# Reshaping a nanobody against a cold-shock domain

The starting design was a 118-residue nanobody modelled against a protein containing a cold-shock domain (CSD). All structures and binding effects described here came from computation, not from experiment.

Target sequence: MAPRQVGIVKSFNDEKGFGLITPAGGGADLFVHFRNIQASGFKSLKEGQQVTFVAVQGQKGMQANEVITEE

Starting nanobody: QVQLVESGGGLVQAGGSLRLSCAASGSTSRISAMGWYRQAPGKQRDFLAVITRGGATDYADSVKGRFTISRDNAKNTAYLQMNSLKVEDTAVYYCAARLLTDRRRLYWGQGTQVTVSS

Backbone model:
Amino acid sequence: MAPRQVGIVKSFNDEKGFGLITPAGGGADLFVHFRNIQASGFKSLKEGQQVTFVAVQGQKGMQANEVITEE
Amino acid sequence: QVQLVESGGGLVQAGGSLRLSCAASGSTSRISAMGWYRQAPGKQRDFLAVITRGGATDYADSVKGRFTISRDNAKNTAYLQMNSLKVEDTAVYYCAARLLTDRRRLYWGQGTQVTVSS
């Protein structure tokens, strides 16, 4: 399994269902699609929210999978 | 304020199909997503599907491949196409909506009964 990282939500567009996560350890922002948030129902992220995720190489760059919000 | 009205529920034989509709009225320009839940007797209300205004979708694993959510933004209406229905799909089906101004609150319809007979 790829290592789980910590990041902060940079932005999230509720209408389009995607956003950006800034990794705490540095590096480029990662794309997050709302289907990759590990929750049920109407999924969303809030700017500034701390998350954990698994970084994956996607077709259009790095993306965050298995995104879990810290509550 | 947003009001949601479900329609299209009823009795259907196992293996059959049914299409639910959810018409939204009121402050509909603020709706960022619409979706469906269901509640069978004695069970919790379960998420089924969601579609965003921009067309992104997600489904519960239990209904992937059988149910399809869609929406008509001009009519402020979401649809749930239910195929290959099983007796265990029997439940009250609820429409839900999320508004741009309150991302954590859902607005709910009154529900429509779907009964699948063998």

Residues are numbered sequentially along each chain, not by an antibody scheme. The nanobody surrounded target Phe42 with Ala33, Tyr37, Val50, Ala96, Arg98 and Leu106. Its second binding loop, CDR2, covered target Phe34, while CDR2 and CDR3 both reached an acidic target loop carrying Asp14 and Glu15. Each mutant was built from, and compared with, the best design so far, called the working design.

## CDR1 and CDR2 at the acidic loop and Phe34

The first mutant combined Ser32 to Arg in CDR1 with Thr52 to Leu, Arg53 to Lys and Gly54 to Ala in CDR2. Ser32 had only grazed the acidic loop. Thr52 and Gly54 had hydrogen-bonded to the backbone of target Glu15, Arg53 had rested against that residue, and Thr52 had also touched target Phe34.

This mutant was predicted to bind far better and became the working design. Arg32 formed salt bridges with target Asp14 and Glu15, and Lys53 formed one with Glu15. Leu52 gave up the hydrogen bond but lay against Glu15 and Phe34, while Ala54 kept its backbone bond and reached target Lys16. Better charge pairing probably helped, though no edit was tested alone.

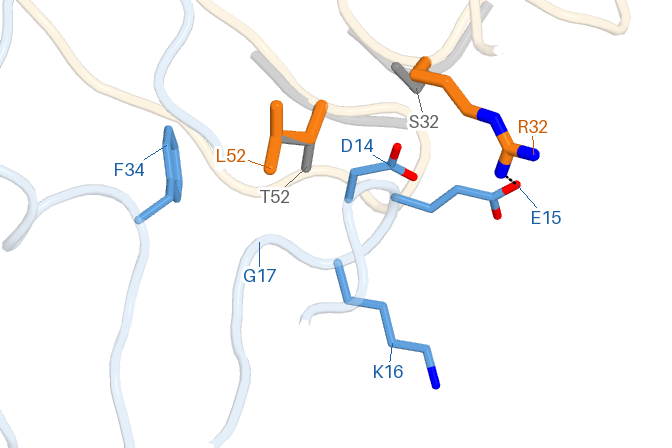
Thr52 to Leu and Ser32 to Arg near target Asp14, Glu15 and Phe34, with old side chains gray, new ones orange and target residues blue. The close-ups each come from a single predicted structure, whose polar contacts are dashed; some don't hold up in repeat predictions, and the text doesn't count them.

Next came Val50 to Tyr and Thr57 to Trp in CDR2. Val50 had touched target Phe34 and Phe42, and the backbone of Thr57 had bonded to target Arg35. The pair scored below the working design. Tyr50 added a hydrogen bond to the backbone of target Lys43 and Trp57 leaned on Arg35, but binder Lys53 lost its salt bridge. The large rings may have disturbed the neighbouring fit.

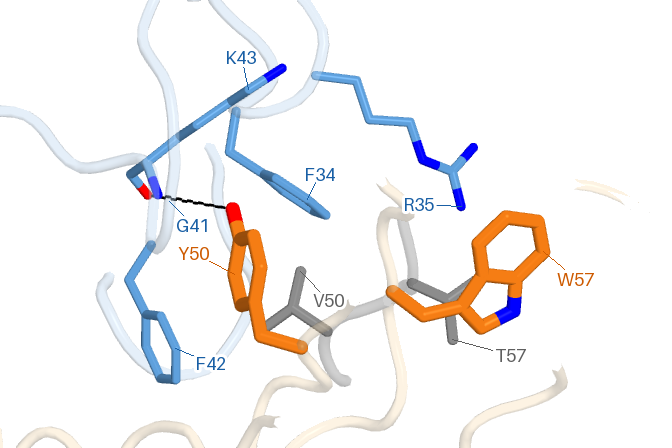
Val50 to Tyr and Thr57 to Trp near target Phe34, Arg35, Phe42 and Lys43.

## Between Phe42 and Asp14

In CDR3, Arg98 to Gln was paired with Leu100 to Phe. Arg98 had lain against target Phe42 and bonded to its backbone, whereas Leu100 had hardly reached target Asp14. The predicted effect was positive, and both edits were kept. Gln98 preserved the Phe42 contacts, and Phe100 covered Asp14 and Glu15. Binder Arg32 traded its Glu15 contacts for hydrogen bonds to the backbones of target Asp14 and Lys43. The ring plausibly filled space that leucine had left open.

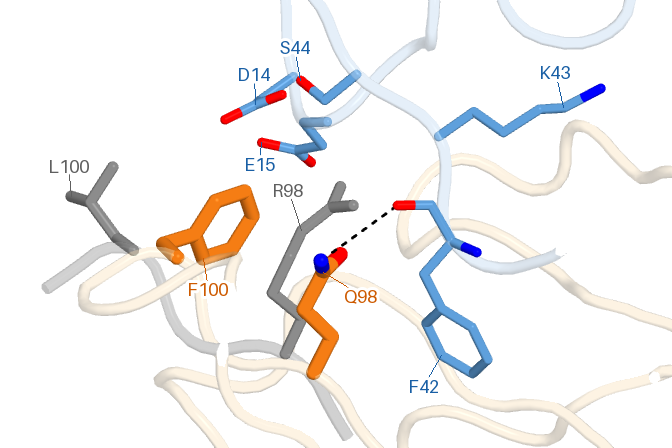
Arg98 to Gln and Leu100 to Phe near target Asp14, Glu15 and Phe42.

Ala33 to Ser altered a CDR1 contact with target Phe42, while Thr57 to Val altered a residue then just brushing target Phe34 and Arg35. By the model, this mutant was far less likely to bind. It could not be placed reliably, so no contacts explain the result, although burying a hydroxyl beside Phe42 could be costly.

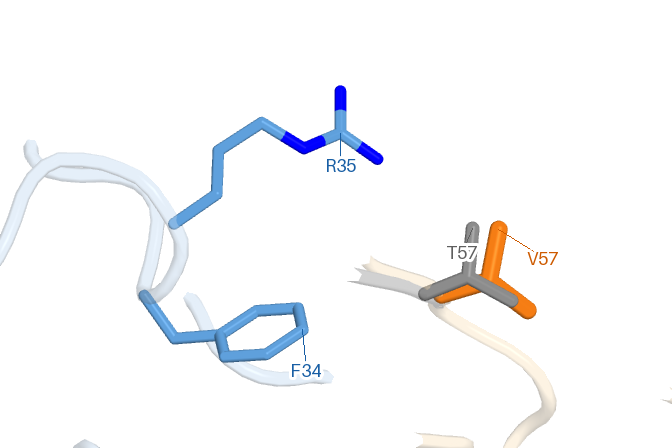
Thr57 to Val near target Phe34 and Arg35.

Another mutant joined Met34 to Ile in CDR1 with Arg103 to Lys in CDR3. Binder Met34 had scarcely met target Phe42. Arg103 had made a salt bridge with target Asp14 and hydrogen bonds to Ser44 and the Leu45 backbone. The mutant scored above the working design and replaced it. Ile34 remained peripheral, Lys103 kept the salt bridge but neither hydrogen bond, and binder Arg32 lost its salt bridge to Asp14. These contacts do not explain the gain.

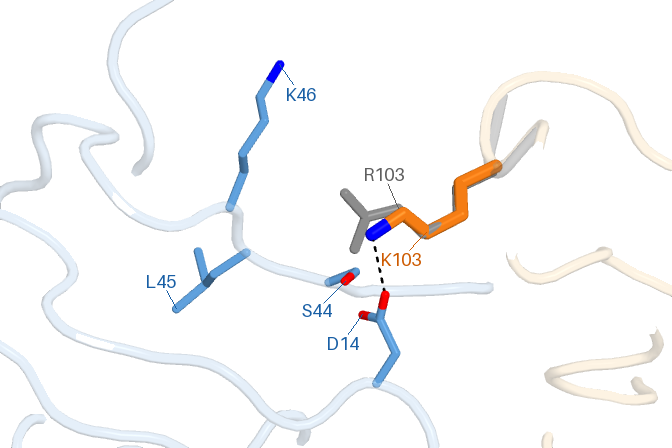
Arg103 to Lys near target Asp14, Ser44 and Leu45.

## Glu15 and the aromatic patch

Lys53 to Ile and Phe100 to Trp changed two neighbours of target Glu15, of which Phe100 had also touched Asp14. Predicted binding was much worse. Ile53 still met Glu15, but Trp100 found no lasting contact, and binder Arg32 and Ala54 each lost some contact with the acidic loop. An oversized ring, the lost positive charge or both may have been responsible.

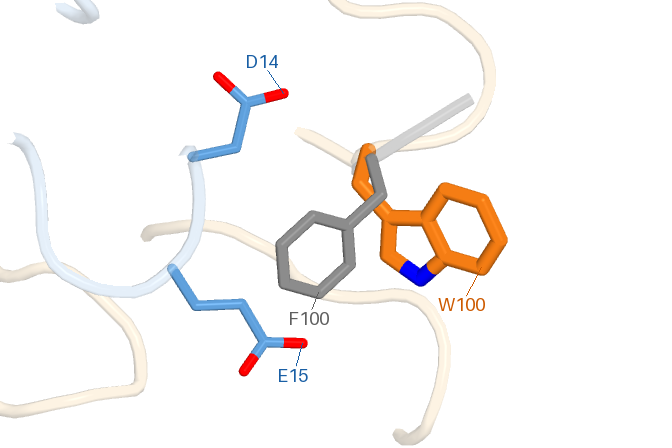
Phe100 to Trp near target Asp14 and Glu15.

Val50 to Ser came with Asp58 to Asn in CDR2. Val50 had spanned target Phe34 and Phe42, while Asp58 had touched Phe34 and Arg35 and formed a salt bridge with target Lys43. The mutant scored far below the working design. Ser50 no longer reached Phe34, and Asn58 met Lys43 without pairing charges. Those losses apparently outweighed gains elsewhere, including a restored salt bridge from binder Arg32 to target Asp14.

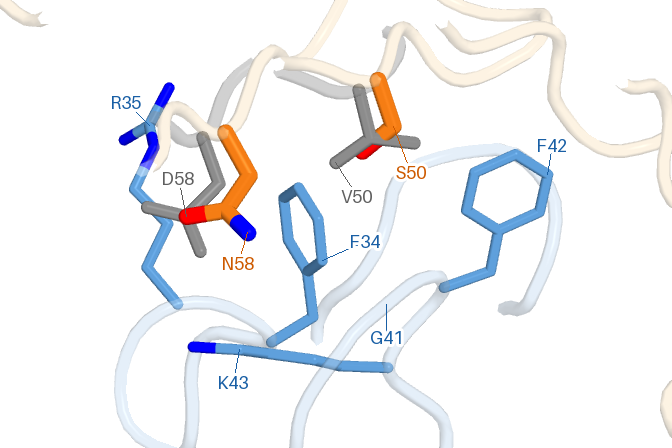
Asp58 to Asn and Val50 to Ser near target Phe34, Phe42 and Lys43.

Ala54 to Pro was tried with Leu106 to Val in CDR3. Ala54 had touched target Glu15 and Lys16 and bonded backbone to backbone with Glu15, and Leu106 had flanked target Phe42. The predicted effect was strongly negative. Val106 still met Phe42, but Pro54 lost the hydrogen bond and the Lys16 contact, and binder Lys53 left Glu15. Proline has no backbone NH to donate, a likely cause.

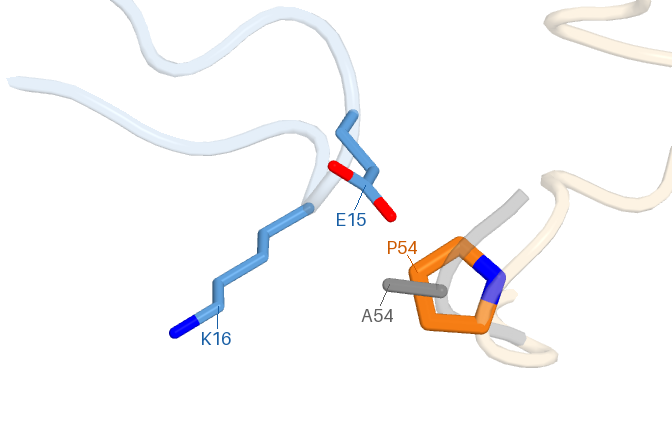
Ala54 to Pro near target Glu15 and Lys16.

## Around Asp14 and Arg35

Arg32 to Asp was combined with three reversions: Leu52 to Thr, Lys53 to Arg and Lys103 to Arg. Arg32 had bonded to the backbones of target Asp14 and Lys43, and the others had contacted target Phe34, Glu15 and Asp14, respectively. The model rated binding far less likely and gave no dependable arrangement. Asp32 may have been repelled by the acidic loop.

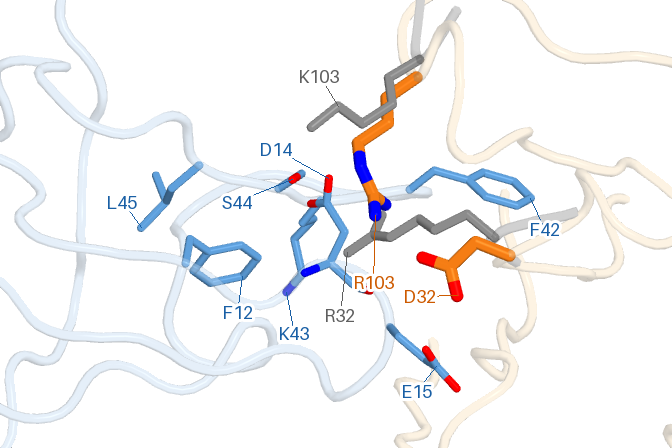
Lys103 to Arg and Arg32 to Asp, overlaid on the working design's pose, near target Asp14, Glu15 and Ser44.

Thr57 to Trp returned, now with Phe100 to Leu. Thr57 had made a backbone bond to target Arg35, and Phe100 had covered target Asp14 and Glu15. This mutant was predicted to bind worse. Trp57 kept the bond and rested on Arg35, and binder Lys53 regained its salt bridge, but Leu100 reached only Glu15. Thinner coverage of the acidic loop may have offset the additions.

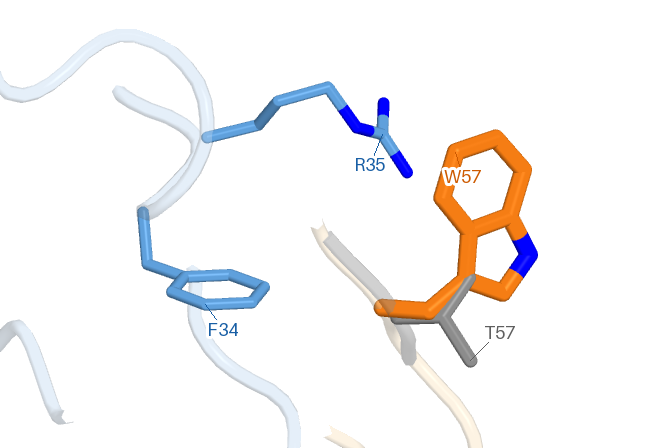
Thr57 to Trp near target Phe34 and Arg35.

Arg32 to Ser and Lys53 to Arg restored two starting residues. Arg32 had linked the backbones of target Asp14 and Lys43, and Lys53 had lain beside Glu15. The result scored far below the working design. Ser32 only skimmed Asp14, and binder Val50 lost target Phe34. Because Arg53 kept both the charge and the Glu15 contact, losing Arg32 seems the likelier cause.

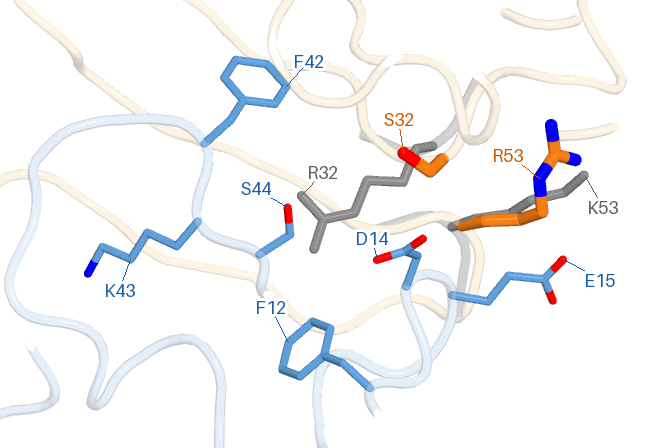
Arg32 to Ser and Lys53 to Arg near target Asp14, Glu15 and Lys43.

Arg32 to Gln put a neutral amide at that same link, while Leu52 to Ile moved a side-chain branch beside target Phe34. Their predicted effect was sharply negative, and no trustworthy complex emerged. Glutamine may lack the necessary reach and charge, though isoleucine could also have fitted poorly.

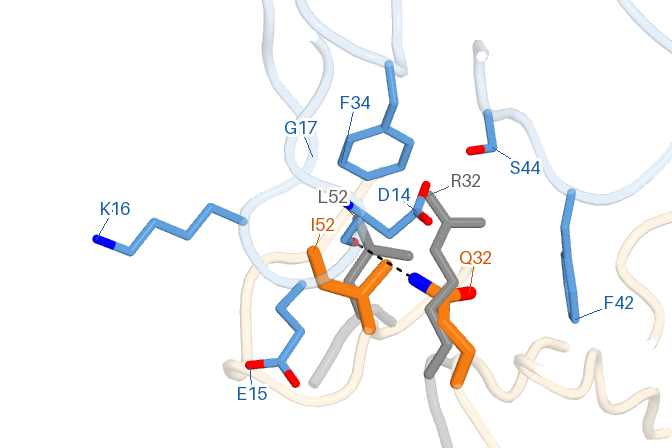
Leu52 to Ile and Arg32 to Gln near target Asp14, Glu15 and Phe34.

## The Phe42 pocket and neighbouring loops

Gln98 to Arg and Phe100 to Leu restored the original residues where Gln98 had met target Phe42 and Phe100 the acidic loop. Binding was predicted to be far worse. Arg98 bonded to the Phe42 backbone, but Leu100 held no stable contact, and binder Arg32 lost its bond to target Lys43. This suggests that Gln98 and Phe100 together helped position Arg32.

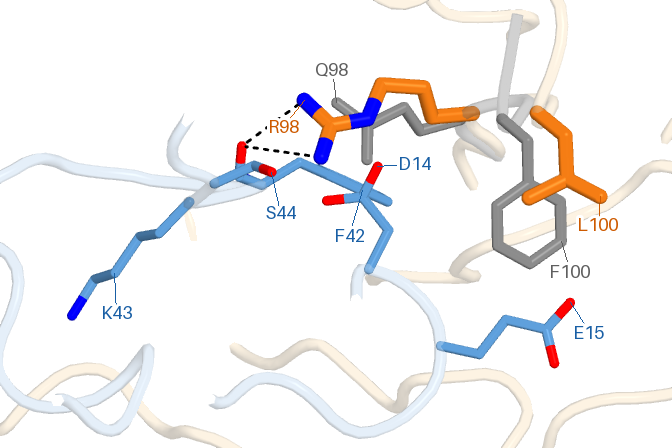
Gln98 to Arg and Phe100 to Leu near target Asp14, Phe42 and Lys43.

Gly35 to Met in CDR1 and Gln98 to Tyr enlarged two residues beside target Phe42, which Gly35 had grazed and Gln98 had touched. This mutant was much less likely to bind, by the model, and its placement was uncertain. The added bulk may have filled the space Phe42 needed.

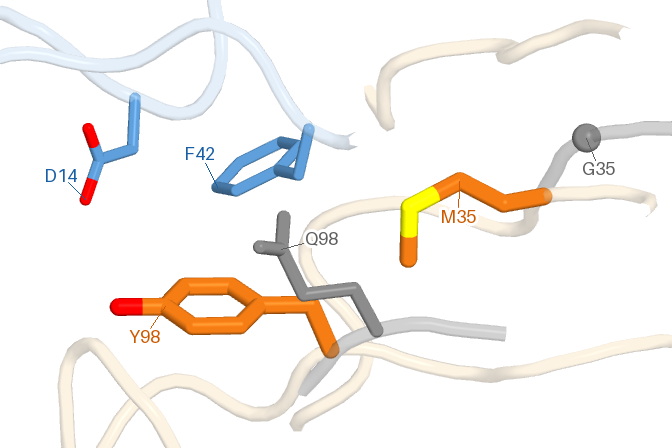
Gln98 to Tyr and Gly35 to Met near target Asp14 and Phe42.

A broader mutant carried Arg32 to Ser, Leu52 to Val, Phe100 to Leu and Lys103 to Pro. Leu52 had contacted target Phe34, and the other three had all met target Asp14. It scored far below the working design, with no reliable binding geometry. Removing so many partners of Asp14, including two positive charges, probably contributed.

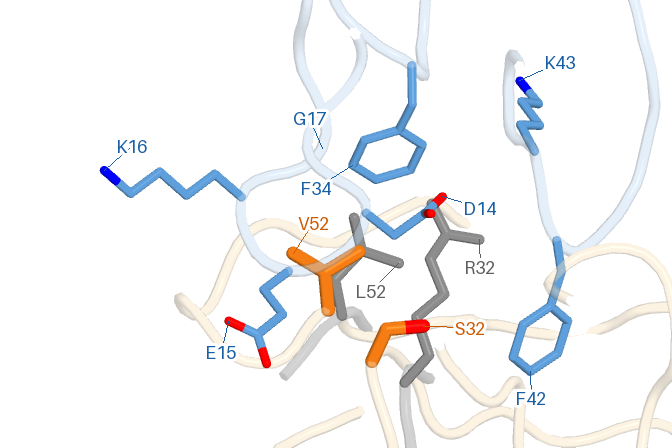
Leu52 to Val and Arg32 to Ser near target Asp14, Glu15 and Phe34.

Arg32 to Asn, Leu52 to Trp, Lys53 to His and Gln98 to Gly spanned all three loops. The old residues had touched target Asp14, Phe34, Glu15 and Phe42, respectively. Predicted binding was far worse, and the model settled on no clear complex. Reduced positive charge and altered shape are both plausible causes, but cannot be separated.

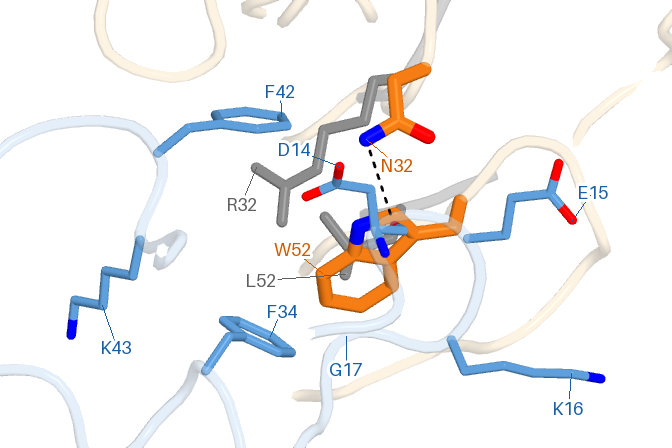
Leu52 to Trp and Arg32 to Asn near target Asp14, Glu15 and Phe34.

## What the target wants from a binder

The best design carried Ser32 to Arg, Met34 to Ile, Thr52 to Leu, Arg53 to Lys, Gly54 to Ala, Arg98 to Gln, Leu100 to Phe and Arg103 to Lys. It was predicted to bind far better than the start.

Final nanobody: QVQLVESGGGLVQAGGSLRLSCAASGSTSRIRAIGWYRQAPGKQRDFLAVILKAGATDYADSVKGRFTISRDNAKNTAYLQMNSLKVEDTAVYYCAAQLFTDKRRLYWGQGTQVTVSS

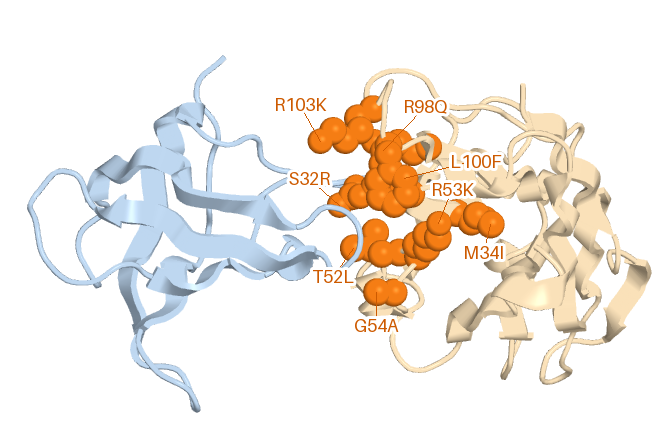
The final complex, with the target pale blue, the binder pale orange and side chains that differ from the start as orange spheres.

Because edits came in groups, preferences at single positions are inferences. At the target's acidic loop, the predictions favor positive side chains: above all binder Arg32, long enough to link two stretches of target backbone, supported by Lys53 and Lys103. They also favor phenylalanine over leucine or tryptophan at binder position 100, and a small residue with a free backbone NH at 54.

Around target Phe34 and Phe42, they favor nonpolar binder residues of modest size (Ala33, Val50, Leu52, Ala96 and Leu106), alongside Tyr37 and Gln98, with Asp58 pairing with target Lys43. They disfavor short, neutral or acidic residues at binder position 32, proline at 54, serine at 33 or 50, and added bulk at 57 or around target Phe42.